Target, a DUF4160 domain-containing protein from Cyanophyceae: MPTIWREDGFEIRVNPNDHEPAHVHVFKSGGELKVQIQGDVSPLINWGMKDKDAAKACILVNKCRKQLLKAWEDIHG

Starting binder, a nanobody (VHH): QVQLVESGGGSVQAGGSLRLSCAASGRIDGDYIFAWFRQAPGKERENVAVIDGDGSSTYYAESVKGRFTISRDNAKNTVYLQMNSLKPEDTAVYYCAAVDMYSDDDDDDSDFDYWGQGTQVTVSS

The site centres on a target helix that runs from charged D51 and K52, past A55 and K56, to C58, I59 and N62, with S42 and P43 on a neighbouring strand. In the starting design, the binder's CDR2 covers the nonpolar patch formed by target P43, A55, C58 and I59. CDR3 lies against target D51, K52 and K56, helped by binder I33 from CDR1 and the framework residues F37 and R45.

All structures and effects on binding described here come from a computer model, and none has been measured. Residues are numbered sequentially along each chain, without an antibody numbering scheme. Each round mutates the parent, meaning the best design so far, and is compared with it.

## Round 1: positions 57, 102 and 105

With S57→Y, Y102→R and D105→S, the binder comes out far ahead in the prediction and becomes the parent. S57 rested on target I59 and hydrogen-bonded to N62. The tyrosine gives up that bond but spreads across target V41, C58, I59 and N62. The pose shifts, bringing binder I33 and M101 onto target I59, while binder V50 and Y59 lose some packing. The new R102 and S105 make little contact, so covering the nonpolar patch with a ring is the likeliest cause, though this round does not isolate it.

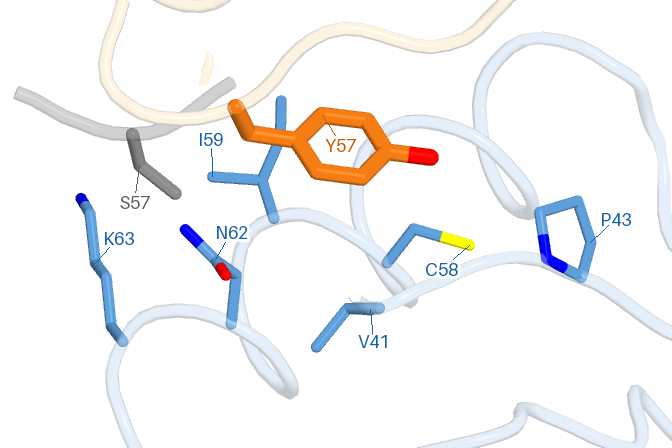
S57→Y with target V41, P43, C58, I59, N62 and K63, showing the old side chain in gray, the new one in orange and target residues in blue. Each close-up shows one of several predicted models, with close polar atoms joined by dashes; only those that persist from model to model count as bonds in the text.

## Round 2: positions 33, 57 and 105

I33→L, Y57→S and S105→D make the modelled interaction much weaker, and the parent stays. Leucine keeps the packing on target K56 and I59. Serine at 57 recovers its hydrogen bond to target N62 but leaves V41 and C58, and as the pose shifts, binder M101 comes off target I59. A new salt bridge from binder D52 to target K63 apparently cannot make up for the lost packing.

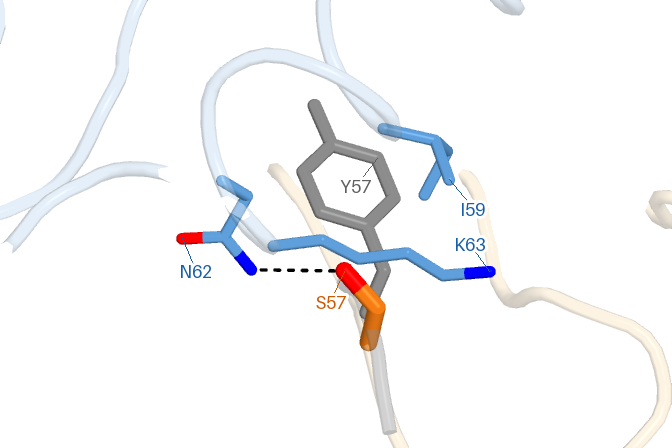
Y57→S with target I59, N62 and K63, the old binder laid onto the new pose.

## Round 3: position 59

Predicted affinity is lower with Y59→R, so the mutation is dropped. Both side chains lie against target P43, and binder Y57 even gains a hydrogen bond to the backbone of target V41. The contacts do not explain the loss, although a flexible, charged side chain may suit this nonpolar spot less well than a ring.

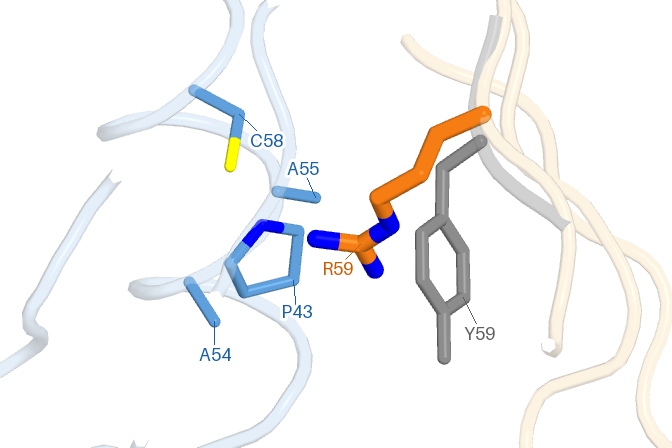
Y59→R beside target P43, A54, A55 and C58.

## Round 4: positions 57, 101 and 112

The combination of Y57→L, M101→A and F112→I comes out far behind in the prediction and is discarded. The model cannot place this variant reliably. In the parent, Y57 covers the patch around target C58, M101 lies on target K56 and I59, and F112 sits against target D51 and K52. Every replacement is smaller, which probably thins the packing along the whole helix.

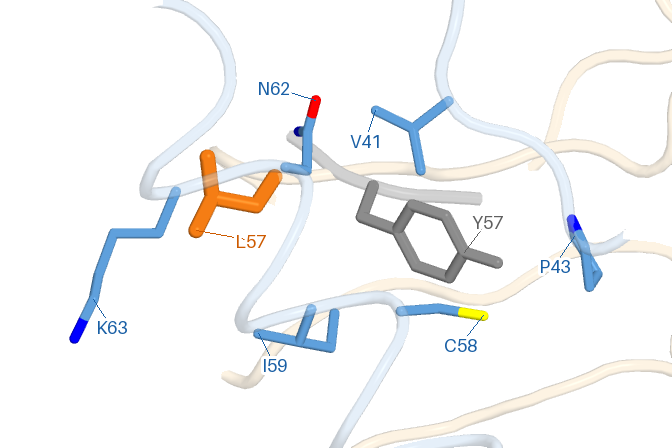
Y57→L with target V41, P43, C58, I59, N62 and K63.

## Round 5: positions 56, 57 and 103

S56→E, Y57→R and S103→N lower predicted affinity sharply, leaving the parent in place. No dependable pose emerges. The parent's S56 bonds through its backbone to target N62, and its S103 hydrogen-bonds to target K56. Arginine at 57 would put a charge on the nonpolar patch, and asparagine may not fit where serine does, but the effects cannot be separated.

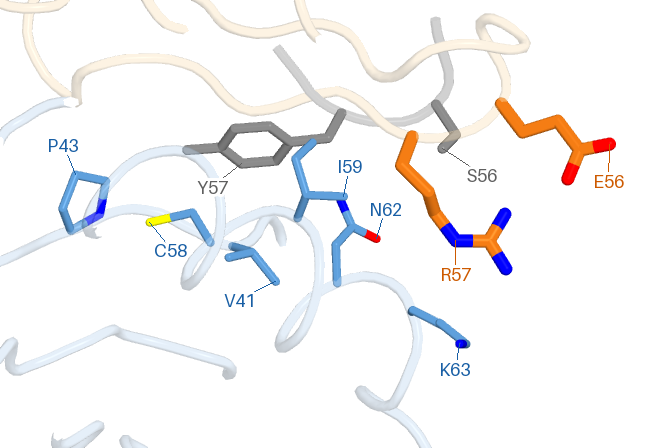
Y57→R and S56→E with target V41, P43, C58, I59, N62 and K63.

## Round 6: position 33

I33→P leaves the modelled interaction about the same and is not carried forward. Isoleucine touches target K56 and I59, whereas proline reaches only I59. Binder V99 also loses its contact with target K56, which suggests that some of the packing around this lysine is dispensable.

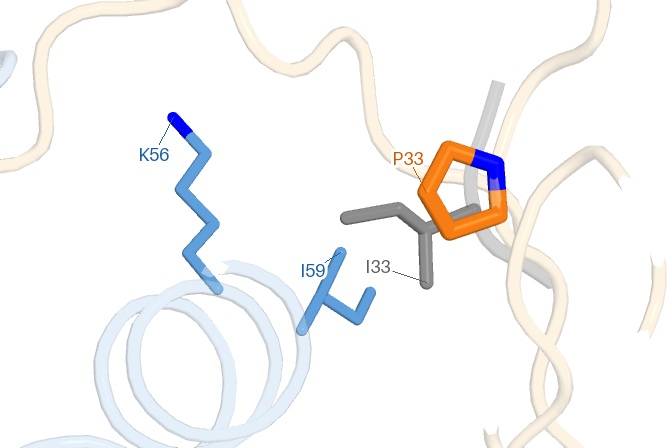
I33→P beside target K56 and I59.

## Round 7: position 109

D109→Y comes out ahead in the prediction and joins the parent. The aspartate only grazed target K50 and K52, and the tyrosine has no lasting contact with the target. Nearby, however, binder D111 now packs against both lysines and forms a backbone hydrogen bond to target K52. The benefit looks indirect, perhaps arising from a change in how the very acidic CDR3 loop settles.

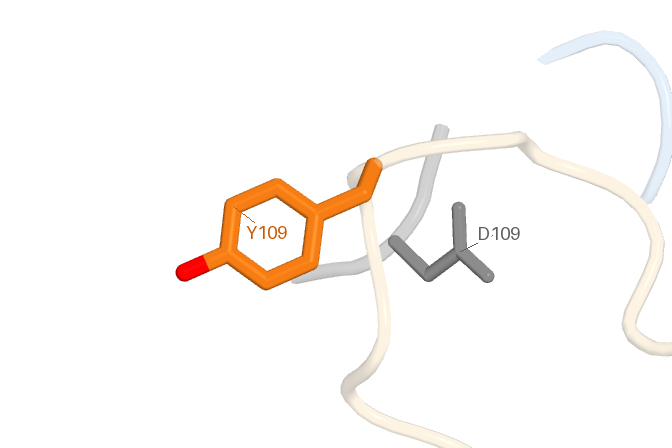
D109→Y, with the old binder laid onto the new pose and no target residue close enough to draw.

## Round 8: position 99

With V99→W, the modelled interaction gets much weaker, and the parent keeps its valine. Valine lies against target K52 and K56, while tryptophan meets D51 and K52 instead. Binder D111 loses its packing on target K50 and hydrogen bonds to D51 and K52, though binder R45 gains a salt bridge with target D51. The bulky indole seems to crowd D111 out of its place at the start of the helix.

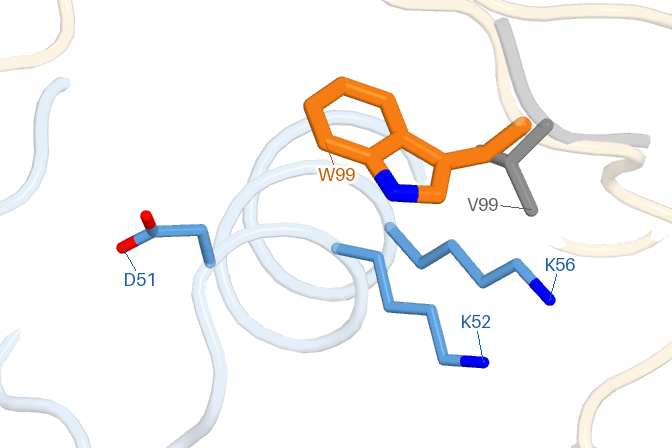
V99→W with target D51, K52 and K56.

## Round 9: positions 57, 99 and 102

Y57→G, V99→L and R102→A give far lower predicted affinity, and none is kept. The variant's placement is too uncertain to read contacts from. Glycine removes the whole ring from the nonpolar patch, and leucine adds bulk near target K52 and K56. Either is a likelier cause than the loss of binder R102, which had no stable contact.

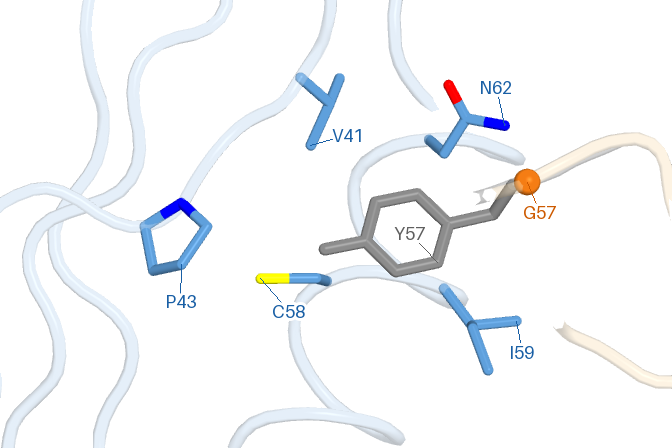
Y57→G with target V41, P43, C58, I59 and N62, the variant laid onto the parent's pose.

## Round 10: positions 56, 108 and 113

Together, S56→Y, D108→R and D113→F fall far behind the parent in the prediction and are set aside. S56 had a backbone bond to target N62, while the aspartates brushed target K50 and K52. None of the replacements holds a contact, and binder D100 and D111 lose backbone bonds to target K56 and K52, respectively. Making CDR3 less negative beside these lysines may contribute.

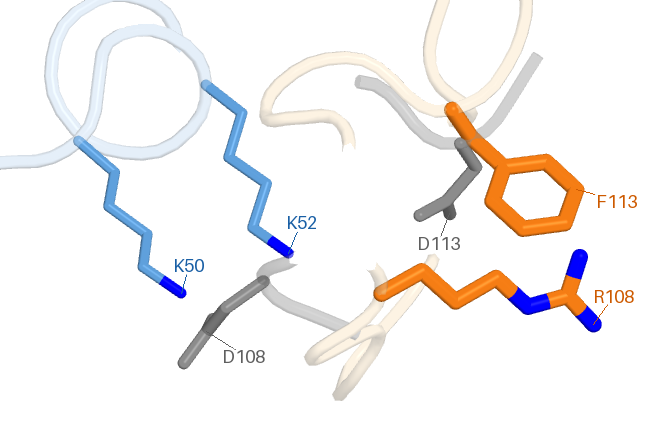
D108→R and D113→F with target K50 and K52.

## Round 11: positions 52, 101 and 107

After D52→E, M101→E and D107→Y, the modelled interaction is much weaker, so the parent stands. The model finds no convincing arrangement for the complex. Binder D52 and M101 both lean on target I59 in the parent, and binder D107 skims target K52. Trading methionine for a carboxylate beside a hydrophobic residue is plausibly costly, though the other mutations may share the blame.

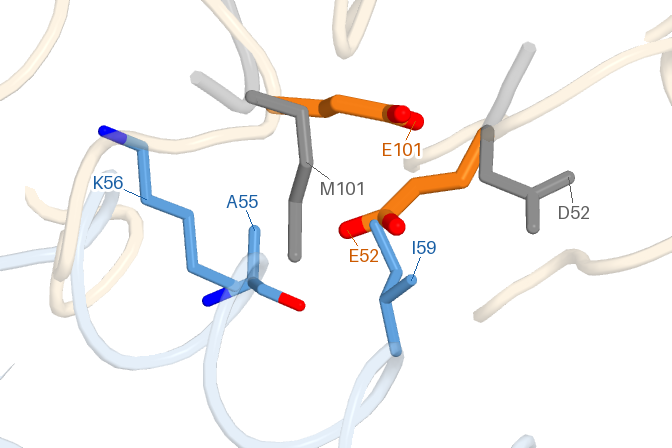
M101→E and D52→E with target A55, K56 and I59, the variant laid onto the parent's pose.

## Round 12: aspartate at 105

Predicted affinity is essentially unchanged by S105→D, and serine stays. Both residues hydrogen-bond to target K52 through the backbone, which needs no particular side chain. Binder D106 moves close to the like-charged target D53 without an evident net cost.

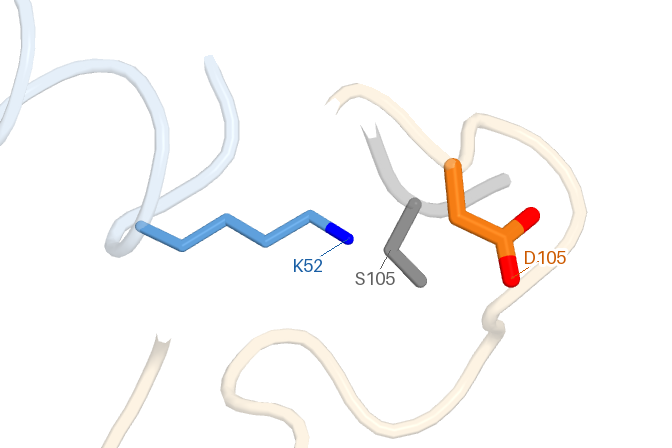
S105→D beside target K52.

## Round 13: glutamate at 105

S105→E comes out about level in the prediction and is not adopted. The backbone bond to target K52 persists, and binder D106 gains a salt bridge with target K50. Exposed ion pairs compete with water, which may be why this one adds so little.

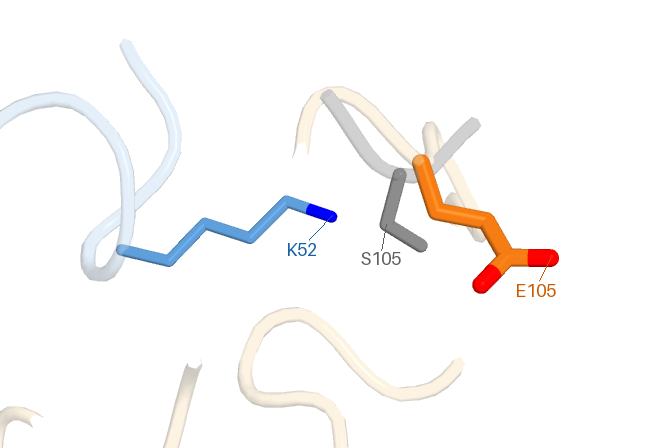
S105→E beside target K52.

## Round 14: position 58

T58→S strengthens the modelled interaction, and this variant becomes the parent. Neither residue has a steady contact with the target, but the neighbours on both sides gain. Binder Y57 hydrogen-bonds to the backbone of target V41, and binder Y59 packs against target A55 and bonds to its backbone. Elsewhere, binder V99 leaves target K56. Removing threonine's methyl group may give the strand enough freedom to seat both tyrosines better.

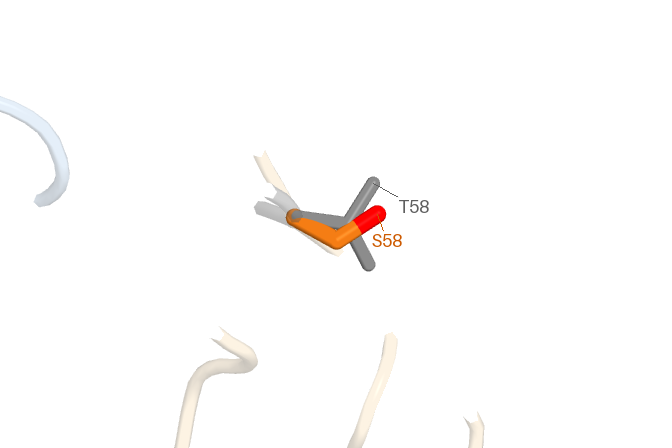
T58→S, with no target residue near enough to draw.

## Round 15: aspartate at 105 alongside S58

On the new parent, S105→D makes no clear difference to predicted affinity and is left out. This time the backbone bond to target K52 fades to a glancing contact. Binder D106 loses its backbone bond to target K50, while binder D108 gains packing there. This stretch of CDR3 seems able to exchange contacts at little cost.

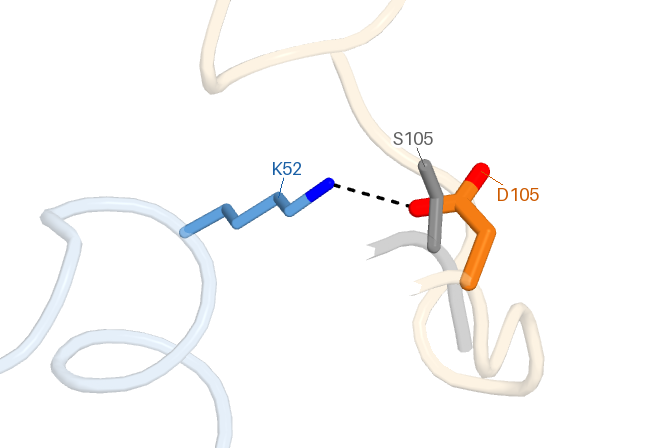
S105→D next to target K52.

## Round 16: positions 59, 100 and 106

The variant carrying Y59→K, D100→T and D106→L comes out far behind in the prediction and is dropped. It has no trustworthy pose. Lysine replaces a ring that covered target P43, A55 and C58, recalling the arginine of round 3. The aspartates bonded to target K56 and K50 through their backbones, so any cost of replacing them may lie in loop shape or overall charge.

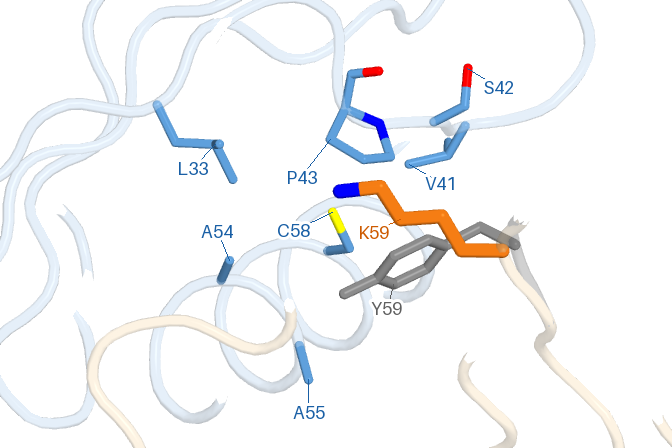
Y59→K with target L33, V41, S42, P43, A54, A55 and C58, the variant laid onto the parent's pose.

## Round 17: position 57

Y57→H alone makes predicted affinity far lower, so tyrosine remains. Histidine touches target N62 and K63, giving up the packing on V41, C58 and I59 and the bond to the V41 backbone. Binder I33 and M101 also leave target I59, where binder V50 and Y59 take over. This round isolates position 57, and the smaller, more polar ring appears unable to anchor the binder on the patch.

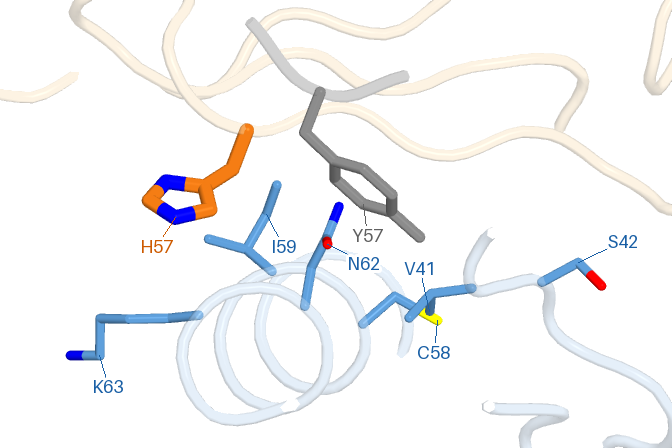
Y57→H with target V41, S42, C58, I59, N62 and K63.

## Round 18: positions 57, 106 and 111

Y57→F, D106→S and D111→L weaken the modelled interaction, and the parent is retained. Phenylalanine preserves the tyrosine's packing but has no hydroxyl to bond with target V41. Serine at 106 loses the backbone bond to target K50. Leucine at 111 merely grazes target K52, where aspartate had a network of contacts with K50, D51 and K52. The loss is milder than with histidine, consistent with the ring's packing mattering most at 57.

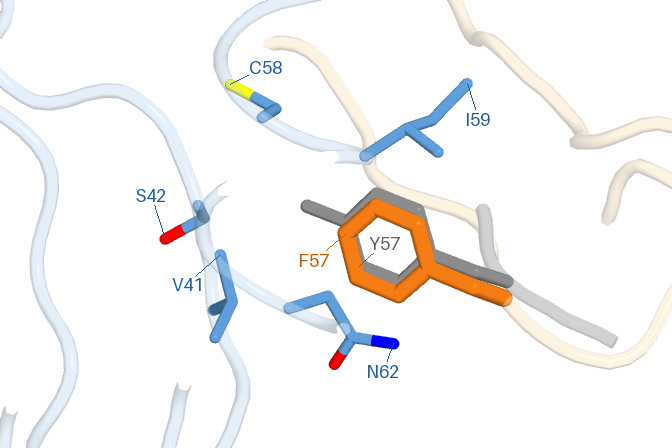
Y57→F with target V41, S42, C58, I59 and N62.

## Round 19: position 111

D111→T comes out behind in the prediction and is not kept. Although close to the like-charged target D51, the aspartate hydrogen-bonds to the backbone of D51 and K52, whereas threonine hardly reaches either. A new salt bridge between binder D113 and target K52 does not compensate. A carboxylate suits the free backbone NH groups at the start of a helix, which could explain this result and some or all of the loss in round 18.

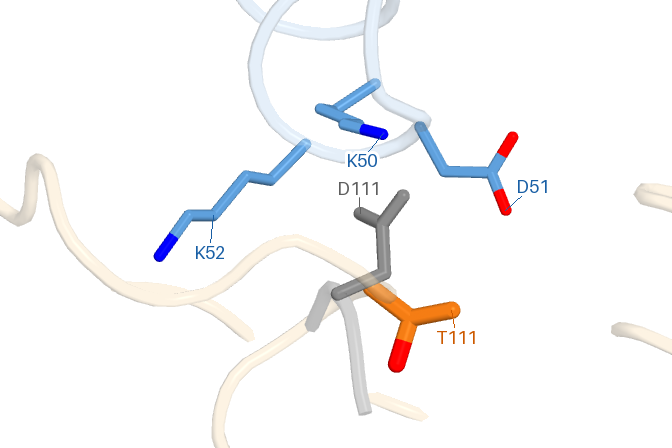
D111→T with target K50, D51 and K52.

## The resulting design

The best design is the parent from round 14: QVQLVESGGGSVQAGGSLRLSCAASGRIDGDYIFAWFRQAPGKERENVAVIDGDGSYSYYAESVKGRFTISRDNAKNTVYLQMNSLKPEDTAVYYCAAVDMRSDSDDDYSDFDYWGQGTQVTVSS

It carries S57→Y, T58→S, Y102→R, D105→S and D109→Y. Its predicted affinity is far higher than the starting design's, and the model is confident of its interface.

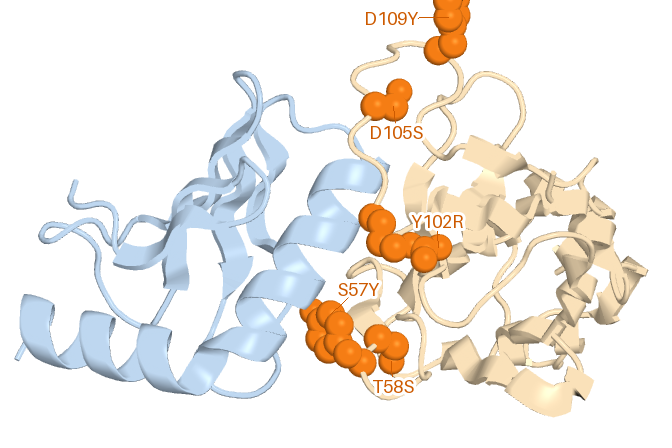
The final complex, with the target in pale blue, the binder in pale orange and side chains that differ from the start as orange spheres.

## What this target wants from a binder

The predictions favor large aromatic side chains over the nonpolar patch. Tyrosine at binder position 57 spans target V41, C58, I59 and N62, tyrosine at 59 covers target P43, A55 and C58, and both hydrogen-bond to the target's backbone. Binder I33 and M101 add hydrophobic packing around target I59, with proline tolerated at 33.

At the charged end of the helix, they favor an acidic CDR3 whose backbone can bond to target K50, K52 and K56. Aspartate suits binder position 111, supported by F112 and a compact valine at 99. Residues without direct contacts also count, since binder S58 and Y109 each seem to help by seating their neighbours. Position 105 accepts serine, aspartate or glutamate about equally.

Single mutations argue against histidine at 57, arginine at 59, tryptophan at 99 and threonine at 111. With less certainty, the combined mutations also warn against small or charged residues at 57 and 101, and against stripping CDR3 of the aspartates that face the target's lysines.